Q: What are the starting sequences, and how does the binder sit?

A: The target is a histone acetyltransferase, or possibly one domain of it: MKVNIADLHPTQLYLSEKKLQDIQMLYQSAETNQVDPISILAFGDCLLITDGHHRAYQALLAGRDTISAEWDRDGGDELYHLYAQACEERKIYSVFDLEDRILAQDGYEAKWYNWCDGFNQAATLLLKR

The starting design is a 91-residue minibinder: MSLKERIRRRRDEKMEEVFEAAEDMPEKEQDQLEALMSNLSSIIDRMLRLDDFTESLYRQVADVYRERFEALFGDDEELFELFLDMLDFED

Predicted complex (target, then binder):
Amino acid sequence: MKVNIADLHPTQLYLSEKKLQDIQMLYQSAETNQVDPISILAFGDCLLITDGHHRAYQALLAGRDTISAEWDRDGGDELYHLYAQACEERKIYSVFDLEDRILAQDGYEAKWYNWCDGFNQAATLLLKR
Amino acid sequence: MSLKERIRRRRDEKMEEVFEAAEDMPEKEQDQLEALMSNLSSIIDRMLRLDDFTESLYRQVADVYRERFEALFGDDEELFELFLDMLDFED
Repeated sequence: MKVNIADLHPTQLYLSEKKLQDIQMLYQSAETNQVDPISILAFGDCLLITDGHHRAYQALLAGRDTISAEWDRDGGDELYHLYAQACEERKIYSVFDLEDRILAQDGYEAKWYNWCDGFNQAATLLLKR
Repeated sequence: MSLKERIRRRRDEKMEEVFEAAEDMPEKEQDQLEALMSNLSSIIDRMLRLDDFTESLYRQVADVYRERFEALFGDDEELFELFLDMLDFED
């Protein structure tokens, strides 16, 4: 289905410059139908991205109003809600708000994956209490 | 004062001291500290909003971050002691 990019809410604090470069050509071209749909879930009046932050960001930069999306059916909604709240605490509410959070790939792996590892451990304690 | 209020107060009072003690570190280490502290702060804020909050839950969560802090900065005894003091809730 097609969704408005303006309705998308991040669940990541950072983007990888390399990942953005890898898909840039696909969203700067006329054939965006060949890009895999992003994964989303409902969150109040907006849609959380559960997979595809880089695709959404490049679609935004390419001037698109919409992007292809599919409902995430893998579960884990509560964990994604906590990630969305972490974004909101840093005033990250939309895909556009990630513009100042682009890291080189090695920094993305060291900083974002390390952040997630600690956050997932602590969040599991909160969710299973 | 409640346990929640003591935890919030200690974090608010001590967080700046931790960052000040690390201000001379290389940029990469300061970035790692900032990421860890922001992570901890996000989790503490969420935890303190729970109706069924317990001291046991706090200690388990604090242990996650103590272990991670020690892995990154354990060789800096002064910084580590400040971090432990921030996690403490005893007066």

Nothing here has been made or assayed; structures and outcomes alike are computed. The binder's second and third helices lie against a largely helical surface, covering the target's Trp115, Phe119, Ala122, Leu125 and Leu126, with polar contacts to its Glu89, Arg90, Asp117 and Arg129. Each variant is compared with the template, the best design so far.

Q: What happens with the binder substitutions M15A and R46I together?

A: Met15, in the first helix, has no lasting target contact, while Arg46, in the second, rests on the target's Leu82 and Leu126. The pair is expected to help and becomes the template. Ala15 stays clear, and Ile46 adds contacts with the target's Gln85 and Phe119. A hydrophobic side chain plausibly suits this oily patch, though neither substitution is assessed alone.

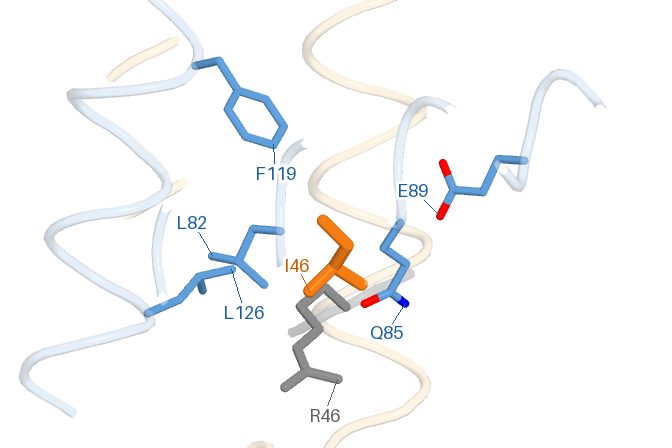
R46I near the target's Leu82, Phe119 and Leu126, with the old side chain gray, the new one orange and target residues blue. Only one of the repeated predictions is pictured each time, with dashes for its possible hydrogen bonds; the text follows the consensus of the predictions, so the two can differ.

Q: And N39F?

A: Asn39, in the second helix, hydrogen-bonds to the backbone of the target's Trp115 and touches that residue and Phe119. The variant ranks lower. Phenylalanine meets both aromatics but loses the hydrogen bond, and may be too bulky here.

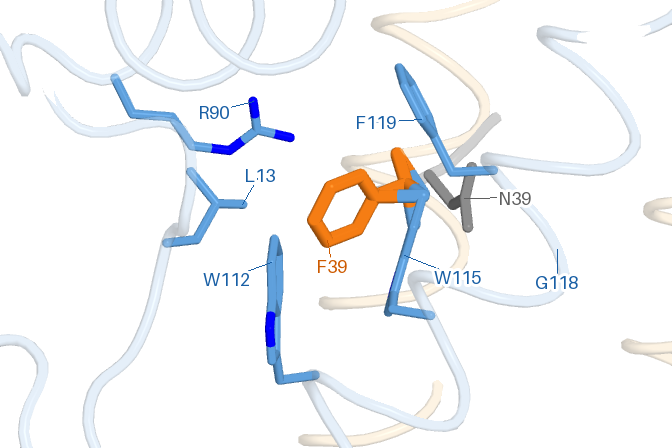
N39F beside the target's Trp115 and Phe119.

Q: What does R68N do?

A: Arg68, in the third helix, hydrogen-bonds to the target's Asn114 and lies against Asp117 and Gly118. The substitution is expected to hurt. Asparagine only grazes the target's Gly118 and Gln121, probably lacking the reach and the positive charge that suit Asp117.

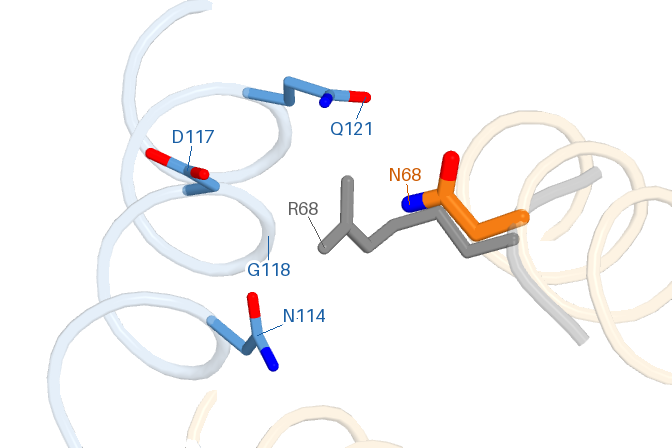
R68N with the target's Asn114, Asp117 and Gly118.

Q: How does L57R fare?

A: Leu57, in the third helix, nestles against the target's Leu125, Leu126 and Arg129. The change is predicted to be severely damaging. Arginine hydrogen-bonds to the backbone of both leucines but brings positive charge close to Arg129, and the binder's Ile46 and Leu50 each lose a contact. Repulsion and disturbed packing are the likely costs.

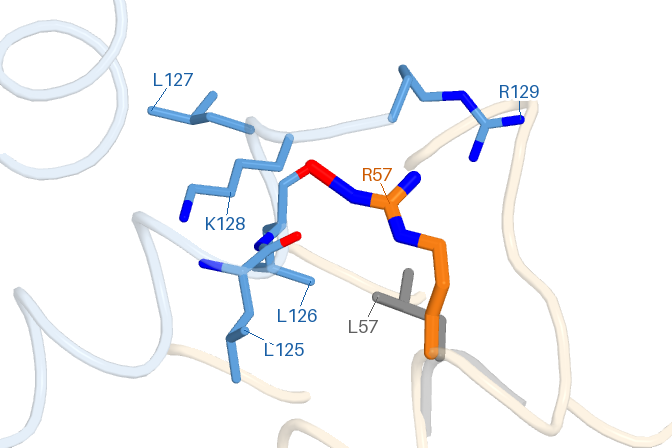
L57R near the target's Leu125, Leu126 and Arg129.

Q: What about A35S with M47D?

A: Both lie in the second helix, Ala35 brushing the target's Lys111 and Trp115, and Met47 touching its Leu126. This is a far poorer predicted binder. Ser35 bonds to the target's Lys111 backbone and Asp47 forms a salt bridge with Arg129, but the binder's Val61 and Tyr65 lose contacts. Placing a carboxylate against Leu126 may be costly, although the two effects cannot be separated.

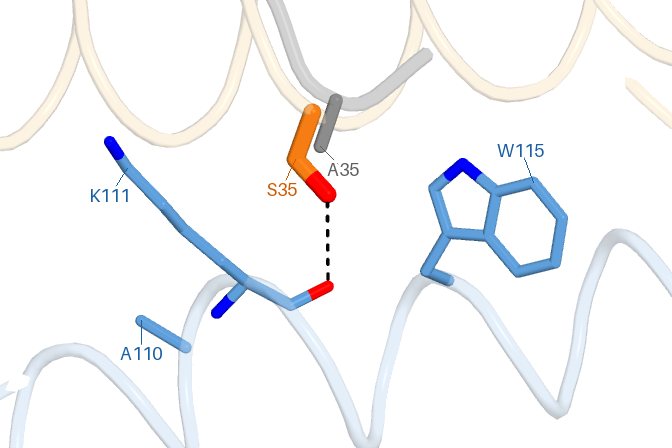
A35S beside the target's Lys111 and Trp115.

Q: And Y65W?

A: Tyr65, in the third helix, sits on the target's Ala122. The calculation disfavors tryptophan. It hardly reaches Ala122, suggesting that the larger ring fits poorly, and a new salt bridge from binder Glu34 to target Lys111 does not compensate.

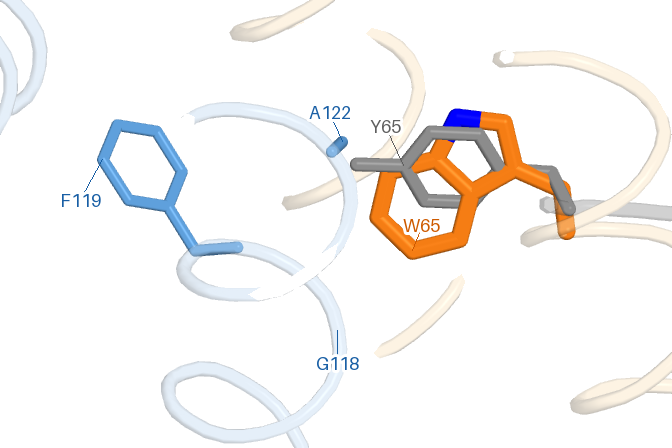
Y65W near the target's Ala122.

Q: What comes of S38Y?

A: Ser38, in the second helix, hydrogen-bonds to the target's Arg90 and Trp115, and its backbone also bonds to Arg90. The variant ranks lower. Only the backbone bond survives, and the large ring may be hard to accommodate.

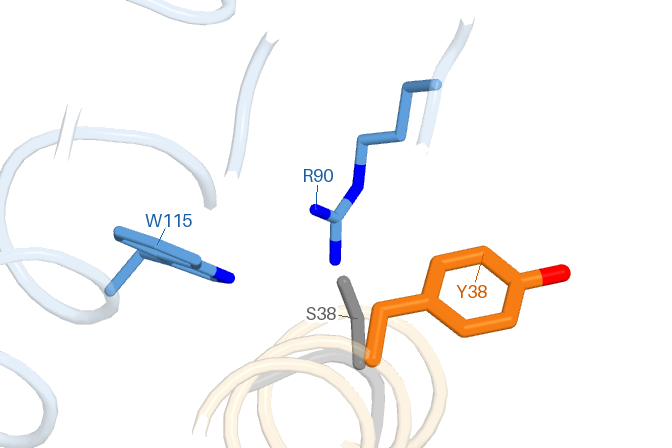
S38Y with the target's Arg90 and Trp115.

Q: How about V64Y?

A: Val64, in the third helix, touches the target's Gln121. Tyrosine is predicted to be tolerated, without gain, so valine stays. The ring adds contact with the target's Ala122 and a hydrogen bond to the Gly118 backbone, but binder Val61 and Arg68 each lose an interaction, which may cancel the benefit.

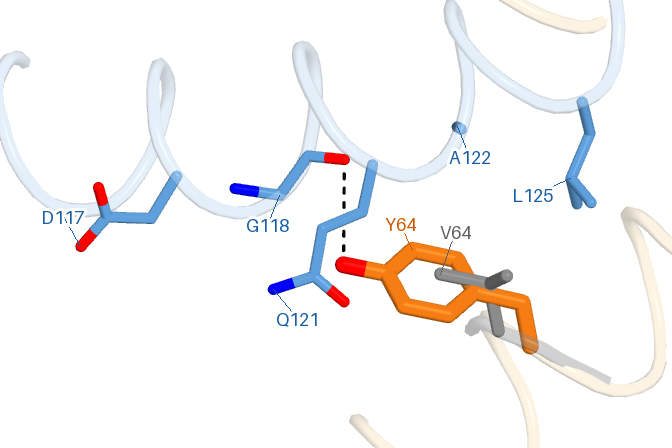
V64Y near the target's Gly118, Gln121 and Ala122.

Q: What does N39K do?

A: It replaces the asparagine that bonds to the target's Trp115 backbone and touches Phe119. The calculation strongly disfavors it. No reliable binding arrangement emerges, so contacts cannot explain the result; a long, charged side chain may simply not fit here.

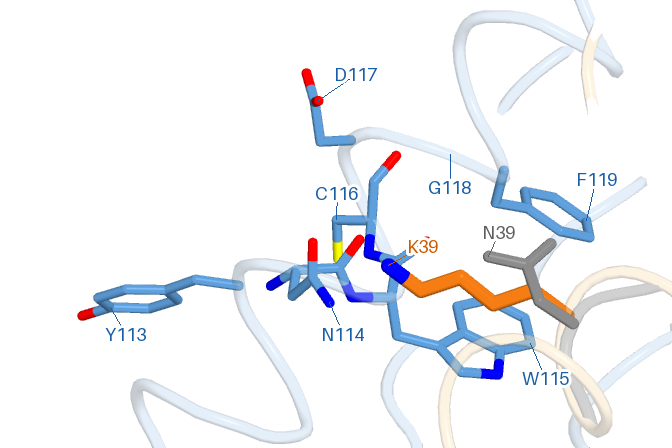
N39K, overlaid on the template's pose, near the target's Trp115 and Phe119.

Q: And I46F?

A: Ile46 contacts the target's Leu82, Gln85, Phe119 and Leu126. The variant ranks about level, and isoleucine remains. Phenylalanine trades Leu126 for Ala86, suggesting that this patch accepts more than one hydrophobic shape.

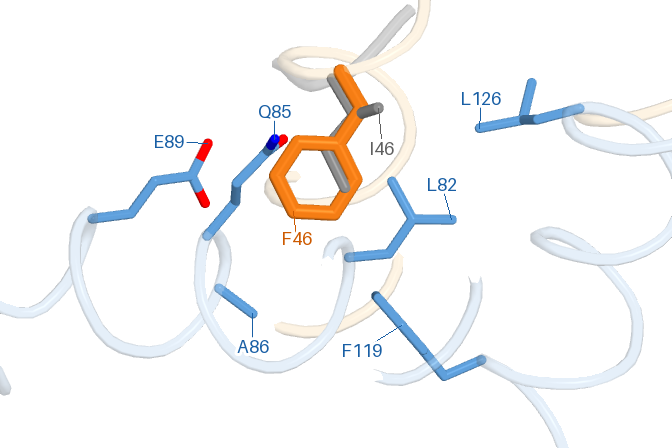
I46F among the target's Leu82, Ala86, Phe119 and Leu126.

Q: How does N39D fare?

A: The starting point is again Asn39, held against the target's Trp115 and Phe119. Aspartate is predicted to be tolerated, with no advantage, and is not adopted. It gives up Trp115 but keeps Phe119 and forms a salt bridge with the target's Arg90. Its similar size and new partner may offset the lost hydrogen bond.

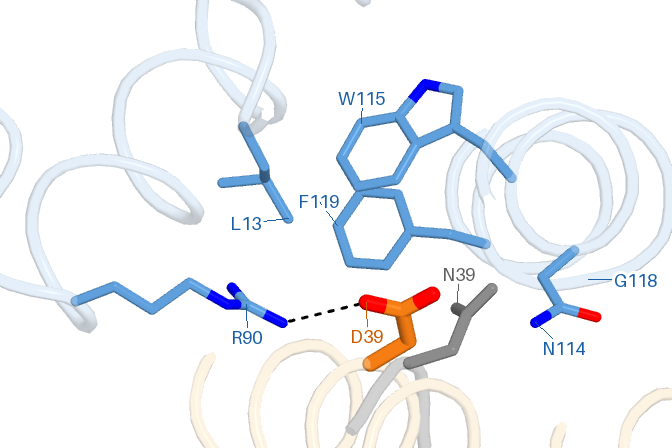
N39D with the target's Arg90, Trp115 and Phe119.

Q: What about V61L?

A: Val61, in the third helix, leans on the target's Leu125. The ranking is essentially unchanged, so the template stands. Leucine also reaches the target's Ala122 and Leu126; why this brings no predicted gain is unclear.

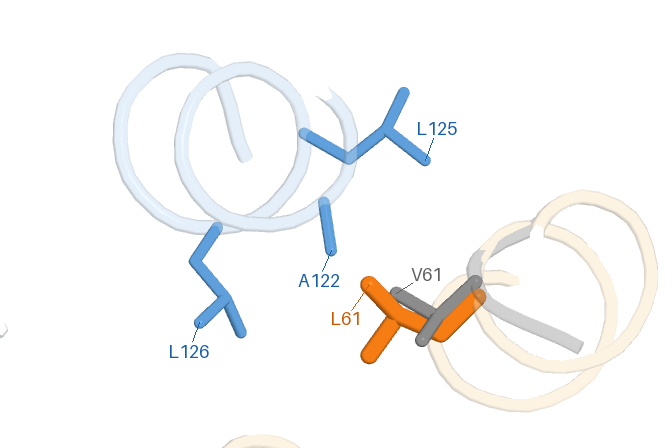
V61L near the target's Ala122, Leu125 and Leu126.

Q: And L50K?

A: Leu50, in the loop between the second and third helices, lies along the target's Arg129. Lysine is expected to hurt. It bonds to the target's Leu126 backbone but loses the Arg129 contact, perhaps because the two positive charges avoid each other.

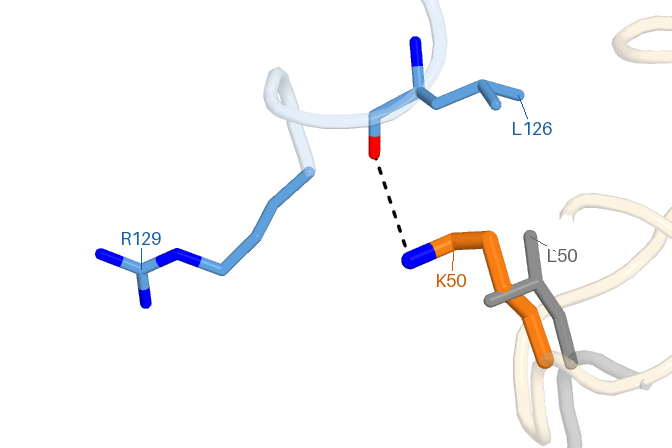
L50K beside the target's Leu126 and Arg129.

Q: What happens with S38G?

A: This removes the serine side chain that bonds to the target's Arg90 and Trp115. The change is predicted to be neutral, and serine is retained. Glycine keeps just the backbone bond to Arg90, as tyrosine does, so tyrosine's penalty probably comes from bulk rather than from lost hydrogen bonds.

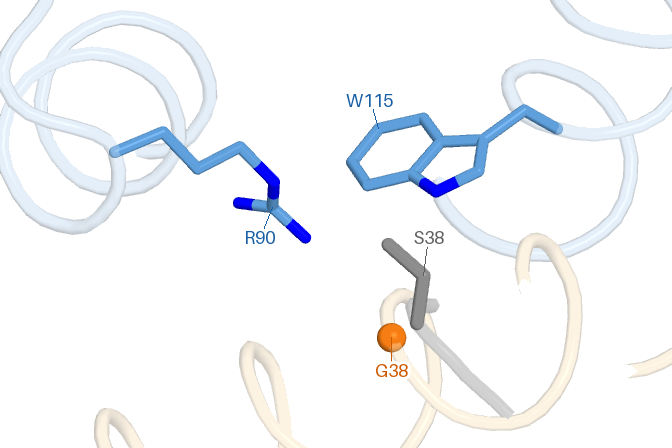
S38G with the target's Arg90 and Trp115.

Q: How about I43M?

A: Ile43, in the second helix, contacts the target's Phe119, Ala122 and Leu126. Methionine is favored by the calculation and enters the template. It keeps those partners and adds the target's Ala123, its longer, flexible chain apparently filling the hydrophobic space more completely.

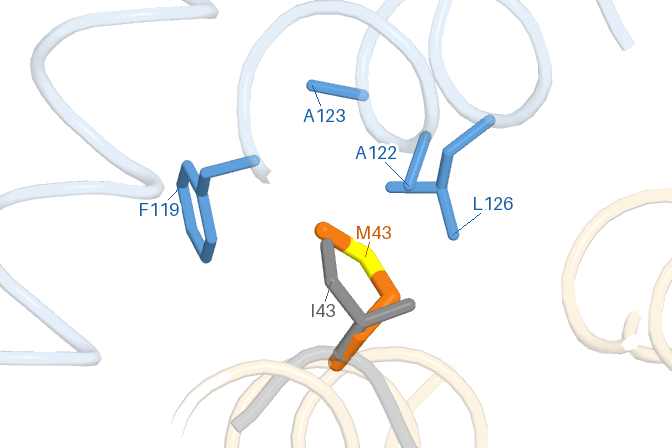
I43M among the target's Phe119, Ala122, Ala123 and Leu126.

Q: And S42T?

A: Ser42, in the second helix, hydrogen-bonds to the target's Glu89 and Arg90. Threonine is predicted to be advantageous and is carried forward. It preserves both bonds and gains packing against the target's Ala86 and Glu89, although binder Ser38 loses its bond to Trp115. The extra methyl group likely fills space while the hydroxyl keeps its role.

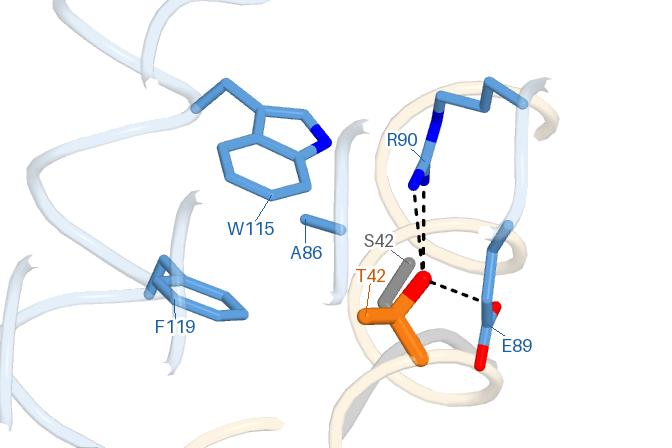
S42T near the target's Ala86, Glu89 and Arg90.

Q: What do Q60K and R68A do together?

A: In the third helix, Gln60 skims the target's Leu125, while Arg68 engages its Asn114, Asp117 and Gly118. The pair ranks lower. Lys60 remains peripheral, Ala68 holds no contact, and binder Met43 and Ile46 slip off the target's Leu126. Given R68N, losing arginine is the likelier cause, though Q60K may contribute.

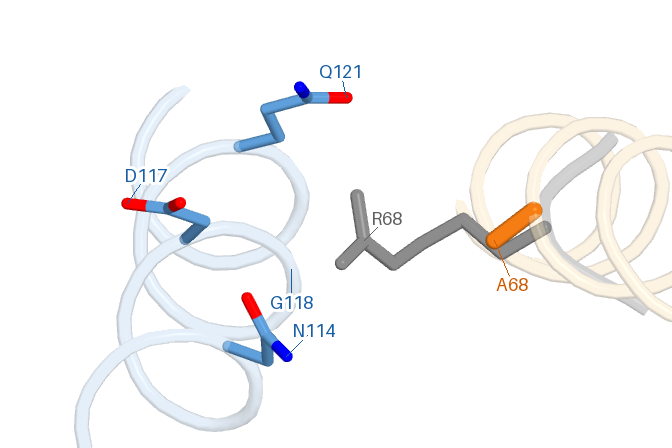
R68A with the target's Asn114, Asp117 and Gly118.

Q: What comes of N39S?

A: Asn39 still bonds to the target's Trp115 backbone and touches that residue and Phe119. The variant is a better predicted binder and becomes the template. Serine keeps the bond and the Trp115 contact but lets go of Phe119. Binder Asp31 and Ala35 gain contacts with the target's Lys111, while a few others lapse. A smaller hydrogen-bond donor may let this part of the helix settle closer.

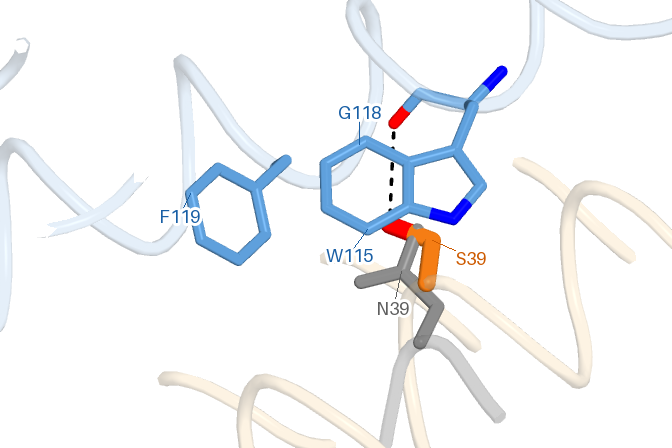
N39S beside the target's Trp115 and Phe119.

Q: Which design ranks highest overall?

A: The one combining M15A, N39S, S42T, I43M and R46I. It is a far better predicted binder than the start, with a confidently modelled interface: MSLKERIRRRRDEKAEEVFEAAEDMPEKEQDQLEALMSSLSTMIDIMLRLDDFTESLYRQVADVYRERFEALFGDDEELFELFLDMLDFED

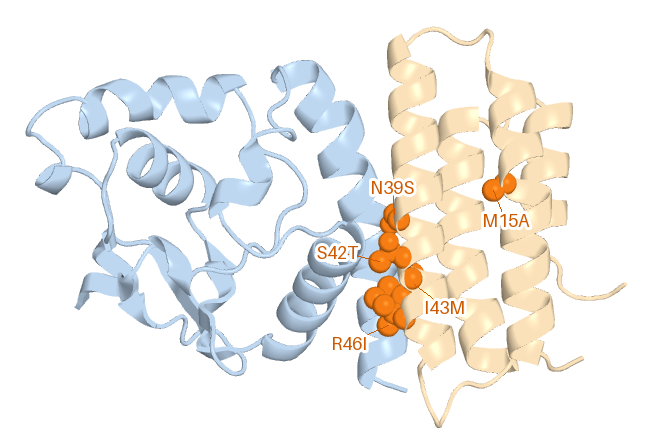
The final complex, with the target pale blue, the binder pale orange and side chains that differ from the start as orange spheres.

Q: What does this target want from a binder?

A: The predictions favor a hydrophobic center: methionine at binder position 43 over the target's Phe119, Ala122 and Ala123, and isoleucine or phenylalanine at 46 against its Leu82 and Phe119. Beside the target's Trp115 and Arg90 they favor small residues: serine or glycine at 38, serine at 39, and threonine at 42, which also bonds to Glu89. They support keeping binder Leu50 and Leu57 near the target's Leu126, Tyr65 on its Ala122, and Arg68 within reach of its Asp117.

They disfavor bulky side chains at 38 and 39, tryptophan at 65, positive charge at 50 or 57 near the target's Arg129, and possibly aspartate at 47. Positions 61 and 64 accept the larger residues tried, but extra contacts there bring no predicted gain.